The target is an NYN domain-containing protein from unclassified Caudoviricetes.

Target sequence: MKDYINTSHGNAVIERPREDAQNARVYVSLDSDLAILMPQVERLARERGVISILIETRTTRLEIPSLTELGYTYVRSKPNNKVLMAKILK

Starting minibinder sequence: MTEEEEEELDEAALSALEVQRDVGGETGFEDLTEEQREEFARRVFSSKLDPKFLRMAARSLVETHVENGDTREEFLAIIDRADEERRQ

Folding the sequences together gives this model.
Amino acid sequence: MKDYINTSHGNAVIERPREDAQNARVYVSLDSDLAILMPQVERLARERGVISILIETRTTRLEIPSLTELGYTYVRSKPNNKVLMAKILK
Amino acid sequence: MTEEEEEELDEAALSALEVQRDVGGETGFEDLTEEQREEFARRVFSSKLDPKFLRMAARSLVETHVENGDTREEFLAIIDRADEERRQ
């Protein structure tokens, strides 16, 4: 199941394995304004019954500090300079 | 690790984070009390997910977020003991 958010501040996809899944992966477009985009992503995710978000980003991008300020927690490093971050919405 | 195993580890990590949020609220891993750390470990291993990945995920979160060495080792020991006890 995929839900799309397309704005002038960036684009995102909310991916769930099933319609009733409570865990979602979120993908954001390059150069998104996360402070504006992510609250909208989280609002739609809550409307879909999502209580937790996983987002993958690269260590070479400024997105890690922005996501941390938005309440995302570092989870683990992955190959190819990627990091996994997560937020519990509740 | 295979892609399936990575997804399972990611799911275990989310599960552990949900537990930490339920146990400590806004208190981070570093500042949990001993009682909260024990409750965290007990709840983590109550999950239906594969305990191999639950242990890996919980240990990784503690190693990442607990800077004090003595606190970190004590917390890791609590997690390891909870895993061992559930096997009995």

Nothing here rests on measurement; every structure and every outcome is predicted.

## Candidate 1: L14Y

The starting design is the first template, the design that each candidate is built on and compared with. Its Leu14, in helix 1, rests against target Asn23, Ser52 and Leu54. The predicted effect of L14Y is strongly unfavorable for binding. The variant cannot be placed reliably on the target, perhaps because tyrosine's long, rigid ring does not fit where leucine does. Leu14 stays.

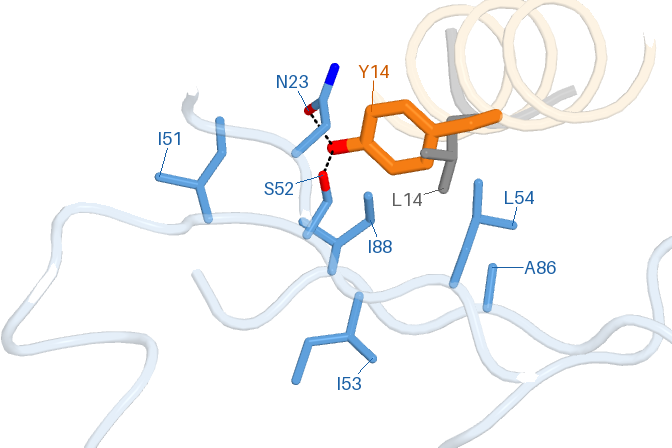
L14Y near target Asn23, Ser52 and Leu54, with the old side chain in gray, the new one in orange and target residues in blue. Each close-up shows one of several predicted models, with close polar atoms joined by dashes; the text goes by what most predictions agree on, which may be fewer bonds.

## Candidate 2: D10A

Binder Asp10, in helix 1, forms salt bridges with target Arg25, Arg76 and Lys78 and touches Leu84. When the binder is altered by D10A, its modelled grip is greatly loosened. No dependable bound arrangement emerges. Alanine has no carboxylate, so this basic cluster presumably loses its main partner.

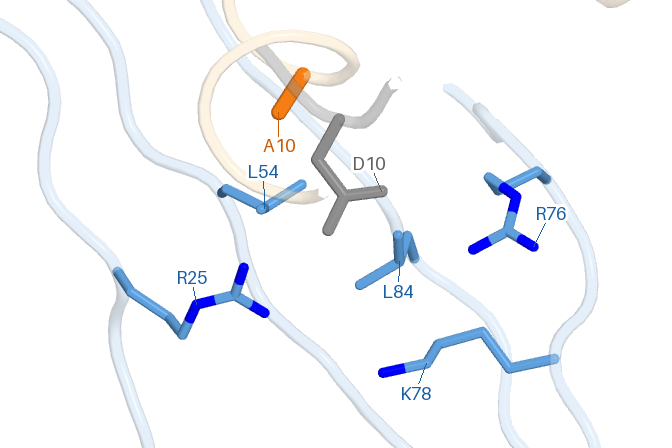
D10A among target Arg25, Arg76, Lys78 and Leu84.

## Candidate 3: E6K

One turn earlier in the helix, binder Glu6 only grazes target Arg76, Lys78 and Pro79. The E6K variant is predicted to perform worse than the template. Its position on the target is uncertain, but repulsion is a plausible cause: charges act at a distance, so even a peripheral lysine can be costly beside basic residues.

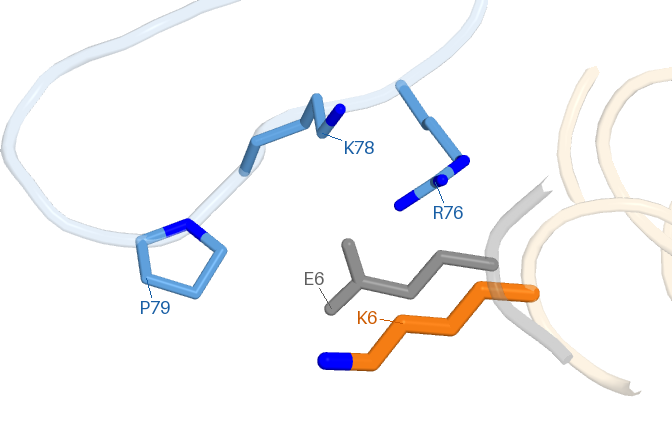
E6K beside target Arg76, Lys78 and Pro79.

## Candidate 4: D10E

D10E keeps the charge that pairs binder Asp10 with target Arg25, Arg76 and Lys78, and lengthens the side chain by a methylene. The computed verdict is a probable impairment. The variant has no well-defined binding mode, which suggests that the placement of the carboxylate matters along with its charge.

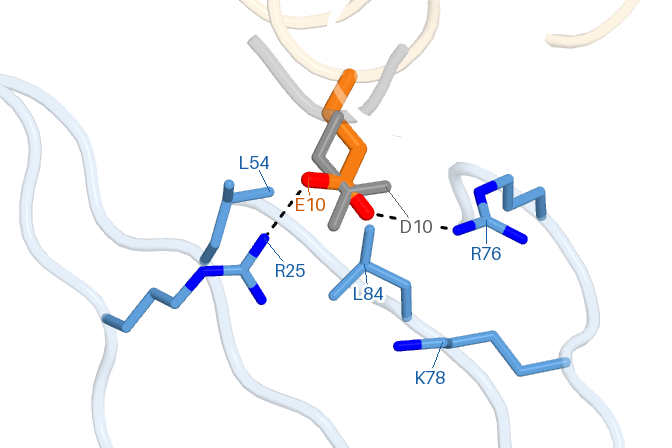
D10E with target Arg25, Arg76 and Lys78.

## Candidate 5: L9D

Binder Leu9, in helix 1, lies against target Arg76. The predicted affinity of the L9D variant comes out far behind the template's. Its contacts cannot be assigned with confidence. Although aspartate can pair with arginine, leucine may be covering the nonpolar part of that side chain, which a short, charged residue would do poorly.

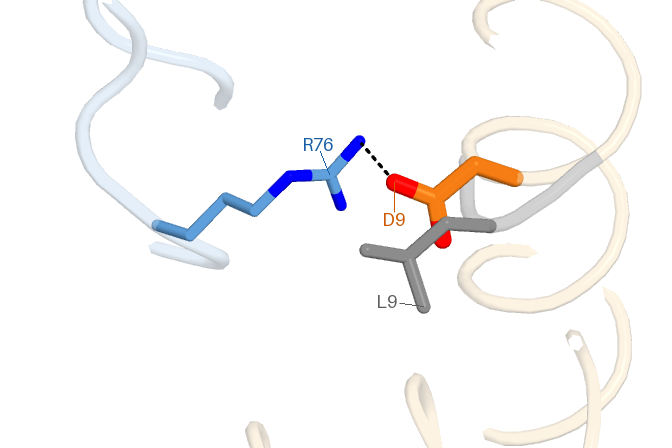
L9D next to target Arg76.

## Candidate 6: H65F

In helix 3, binder His65 contacts target Thr73 and Tyr74 and hydrogen-bonds to the Tyr74 backbone. The binder with H65F is expected to underperform the template by a wide margin. No trustworthy complex results. Phenylalanine retains a ring but has no polar atoms in its side chain, so loss of the hydrogen bond is a likely cause, possibly compounded by added bulk.

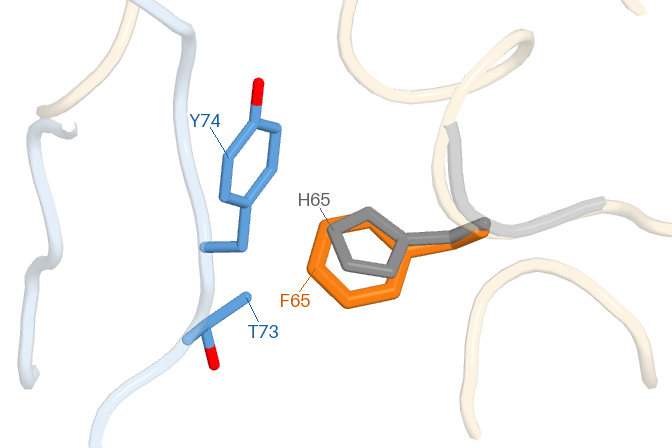
H65F laid onto the template's pose, beside target Thr73 and Tyr74.

## Candidate 7: L17Q

Binder Leu17, in helix 1, makes a hydrophobic contact with target Ile88. The computed effect of L17Q is highly unfavorable for binding. The variant finds no convincing position on the target. Glutamine's amide probably gives up water without gaining a polar partner on this surface. The starting design remains the template.

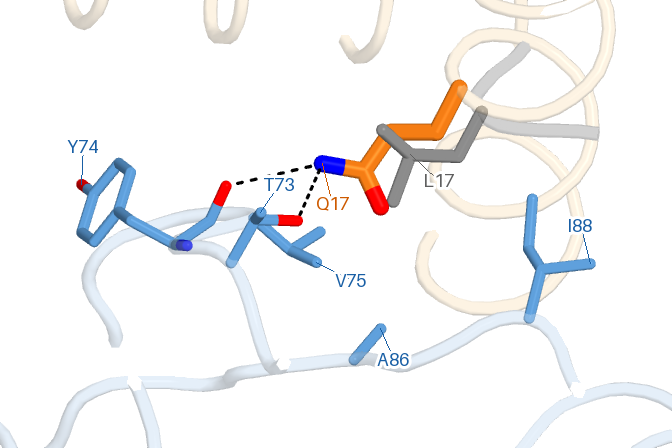
L17Q facing target Thr73, Val75, Ala86 and Ile88.

## Candidate 8: T64G

Binder Thr64, in helix 3, leans on target Tyr74. With T64G, the binder's predicted grip is tightened, and this candidate becomes the template.

Glycine hardly reaches Tyr74. Elsewhere, binder Asp10 loses its salt bridge to target Lys78, and binder Leu17 and His65 lose their packing against target Ile88 and Thr73, respectively. These losses do not explain the gain. Removing a branched side chain may let the binder settle differently, but that is conjecture.

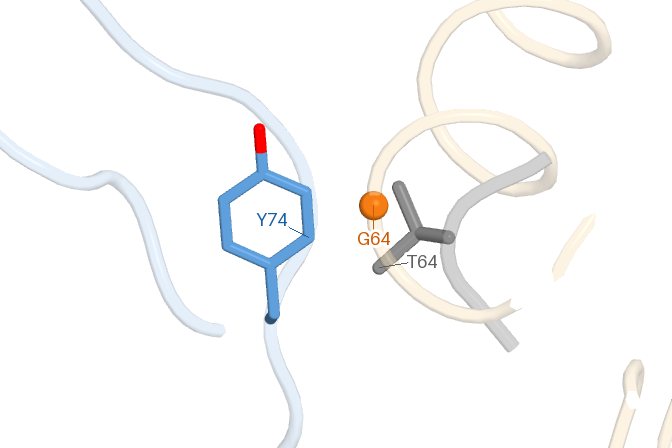
T64G beside target Tyr74.

## Candidate 9: D10E

In the T64G template, binder Asp10 bridges to target Arg25 and Arg76 and touches Leu54. In this setting, D10E is modelled as a probable impairment, and a large one. The bound geometry is again unresolved. Glutamate fares badly in both backgrounds, which supports the idea that the arginines are best met at aspartate's shorter reach.

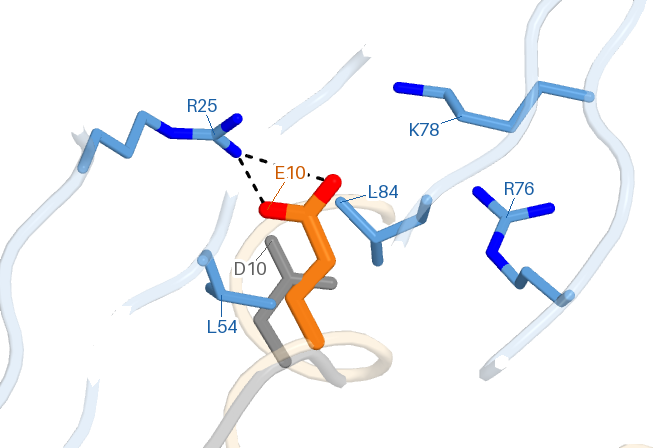
D10E in the T64G background, near target Arg25, Leu54 and Arg76.

## Candidate 10: L17P

Binder Leu17 now sits against target Thr73. Set against the template, the computed affinity of L17P falls far behind. No reliable placement is found. Proline lacks the backbone NH that a helix needs, so it may distort helix 1 as well as remove leucine's nonpolar reach.

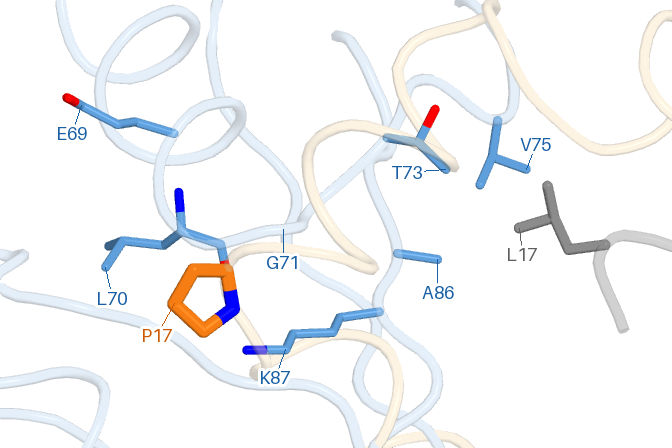
L17P laid onto the template's pose, near target Thr73, Val75 and Ala86.

## Candidate 11: D10S

D10S puts a small, neutral hydroxyl side chain where binder Asp10 pairs with target Arg25 and Arg76. This binder is predicted to underperform the template badly. How it would dock is unclear. Serine can form hydrogen bonds, but these apparently cannot stand in for a charged partner to the arginines.

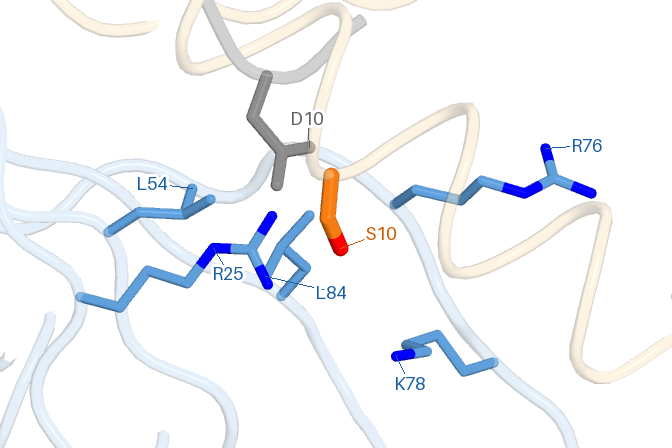
D10S with target Arg25, Leu54 and Arg76.

## Candidate 12: E18H

Binder Glu18, in helix 1, touches target Ile88 in the starting design but has no consistent partner in the current template. The predicted effect of E18H is favorable for binding. His18 nestles against target Ile51 and Ile88 and hydrogen-bonds to Ser52. Imidazole seems to suit this mixed patch, offering a flat face to the isoleucines and a polar nitrogen to the serine. The template now carries T64G+E18H.

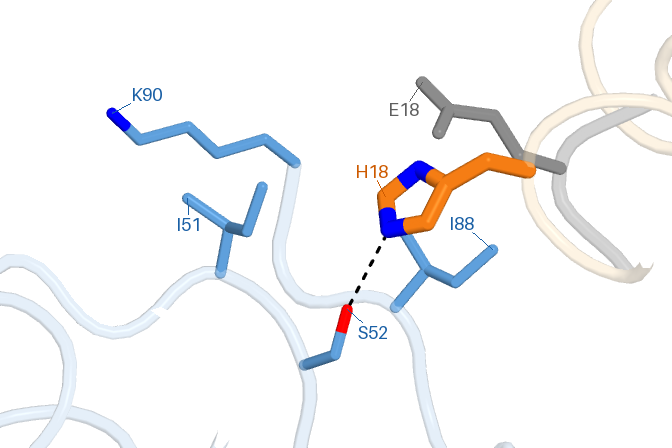
E18H among target Ile51, Ser52 and Ile88.

## Candidate 13: R21K

Further along helix 1, binder Arg21 rests on target Ile88. The mutation R21K leaves the modelled grip about as it was. Lys21 gives up that packing and only brushes target Lys90, so the arginine's contact probably contributes little. The template keeps Arg21.

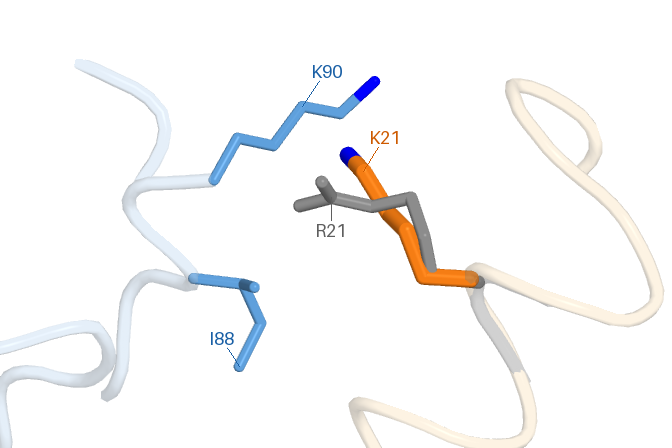
R21K near target Ile88 and Lys90.

## Candidate 14: A13V

Binder Ala13, in helix 1, is in faint contact with target Val75. The A13V variant is computed to perform far worse than the template. Val13 now presses against Val75, while binder Leu61 in helix 3 loses its own contact with that residue. The branched side chain may act as a wedge that displaces Leu61, and valine also favors helices less than alanine does. A new contact need not be a net gain.

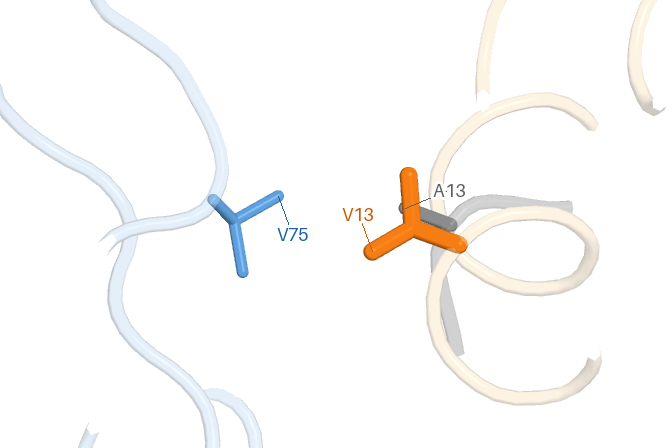
A13V opposite target Val75.

## Candidate 15: D10Y

Binder Asp10 still pairs with target Arg25 and Arg76, and in this template it touches Leu84. For D10Y, the prediction is a probable impairment of large size. The variant has no credible docked position. Like alanine and serine, tyrosine removes the negative charge, and its aromatic surface seems unable to compensate.

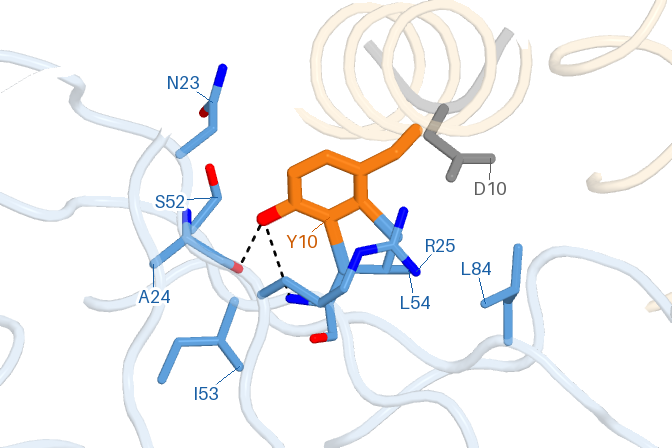
D10Y near target Asn23, Arg25, Leu54 and Leu84.

## Candidate 16: E7R

Binder Glu7, early in helix 1, just reaches target Arg25. The expected affinity of E7R comes out about even with the template's. Arg7 likewise only skims Arg25. Binder Glu11 gains a hydrogen bond to target Asn23, and binder Arg21 gains packing against target Lys90, without evident benefit. Position 7 may be exposed enough to tolerate charge reversal, unlike position 6. The mutation is not carried forward.

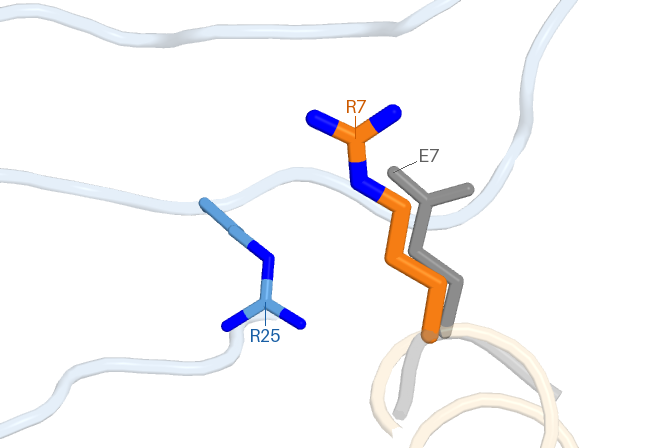
E7R beside target Arg25.

## Candidate 17: E7Q

E7Q replaces binder Glu7, at the fringe of target Arg25, with a neutral residue of similar size. This binder is predicted to roughly match the template. Gln7 makes the same glancing contact. With acidic, basic and neutral residues faring alike, the position appears to matter little, and Glu7 stays.

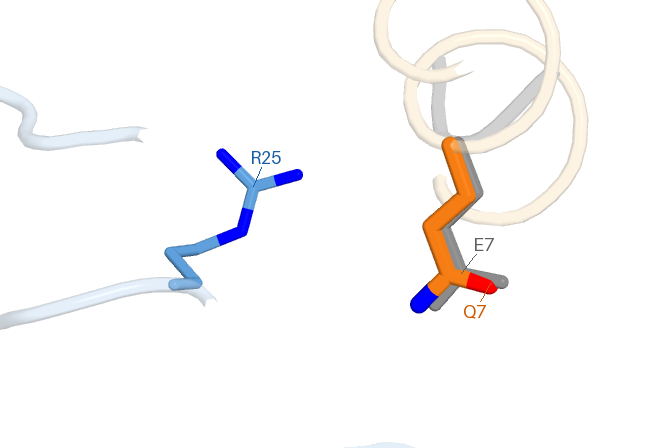
E7Q beside target Arg25.

## Candidate 18: H65N

In the current template, binder His65 hydrogen-bonds to target Thr73 and to the backbone of Tyr74, and also lies against Tyr74. The predicted effect of H65N is strongly favorable for binding, and the mutation is kept.

Asn65 retains only the backbone hydrogen bond. Binder Leu17 gains a contact with target Ala86, while binder Glu6 loses a salt bridge that it makes to target Lys78 in the preceding template. Read alongside H65F, this suggests that the position needs a hydrogen-bonding group more than a ring. The smaller amide may also allow closer seating.

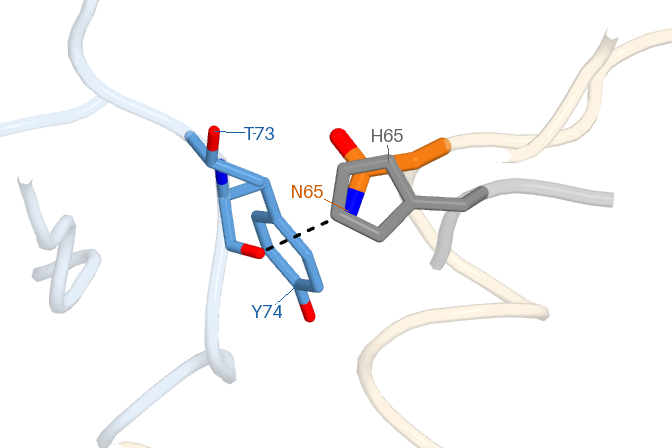
H65N with target Thr73 and Tyr74.

## The resulting design

The best design overall carries E18H+T64G+H65N. It is predicted to bind far better than the starting design, and its interface is modelled with confidence.

Final sequence: MTEEEEEELDEAALSALHVQRDVGGETGFEDLTEEQREEFARRVFSSKLDPKFLRMAARSLVEGNVENGDTREEFLAIIDRADEERRQ

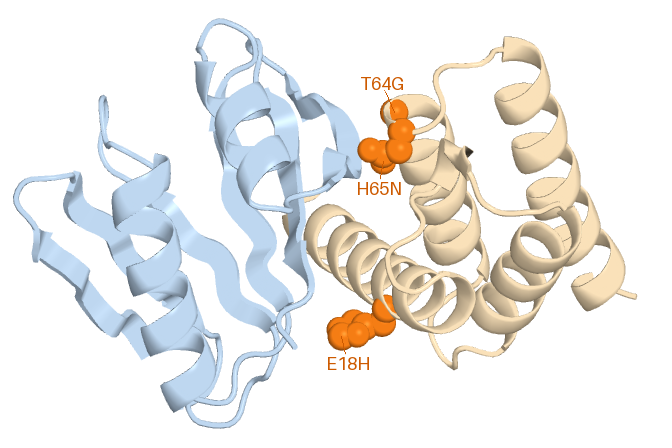
The whole final complex, with the target in pale blue, the binder in pale orange and the mutated positions of E18H+T64G+H65N as orange spheres.

## What this target wants

The predictions favor a binder that lays helices across the target's strands and places an aspartate at position 10, between target Arg25 and Arg76. Both charge and length appear to count, since alanine, serine, tyrosine and glutamate all lose ground. Around this anchor they favor leucines: binder Leu9 on target Arg76, Leu14 on target Asn23, Ser52 and Leu54, and Leu17 on target Thr73, Ala86 and Ile88. At binder position 18, histidine is preferred to glutamate, plausibly because it both covers target Ile51 and Ile88 and hydrogen-bonds to Ser52.

From helix 3, the predictions favor compact residues and hydrogen bonds to the target's backbone. Binder Asn65 engages the backbone of target Tyr74, with glycine preferred to threonine at position 64. Binder Ser60 bonds to the backbone of target Val75 and binder Leu61 packs against that residue, though neither is tested by mutation.

The changes to avoid, on these predictions, are added bulk at binder positions 13 and 14, aspartate at 9, glutamine or proline at 17, a nonpolar ring at 65 and a positive charge at 6. Position 7, and position 21 for a conservative swap, look like the safest places to vary the binder without changing its expected affinity.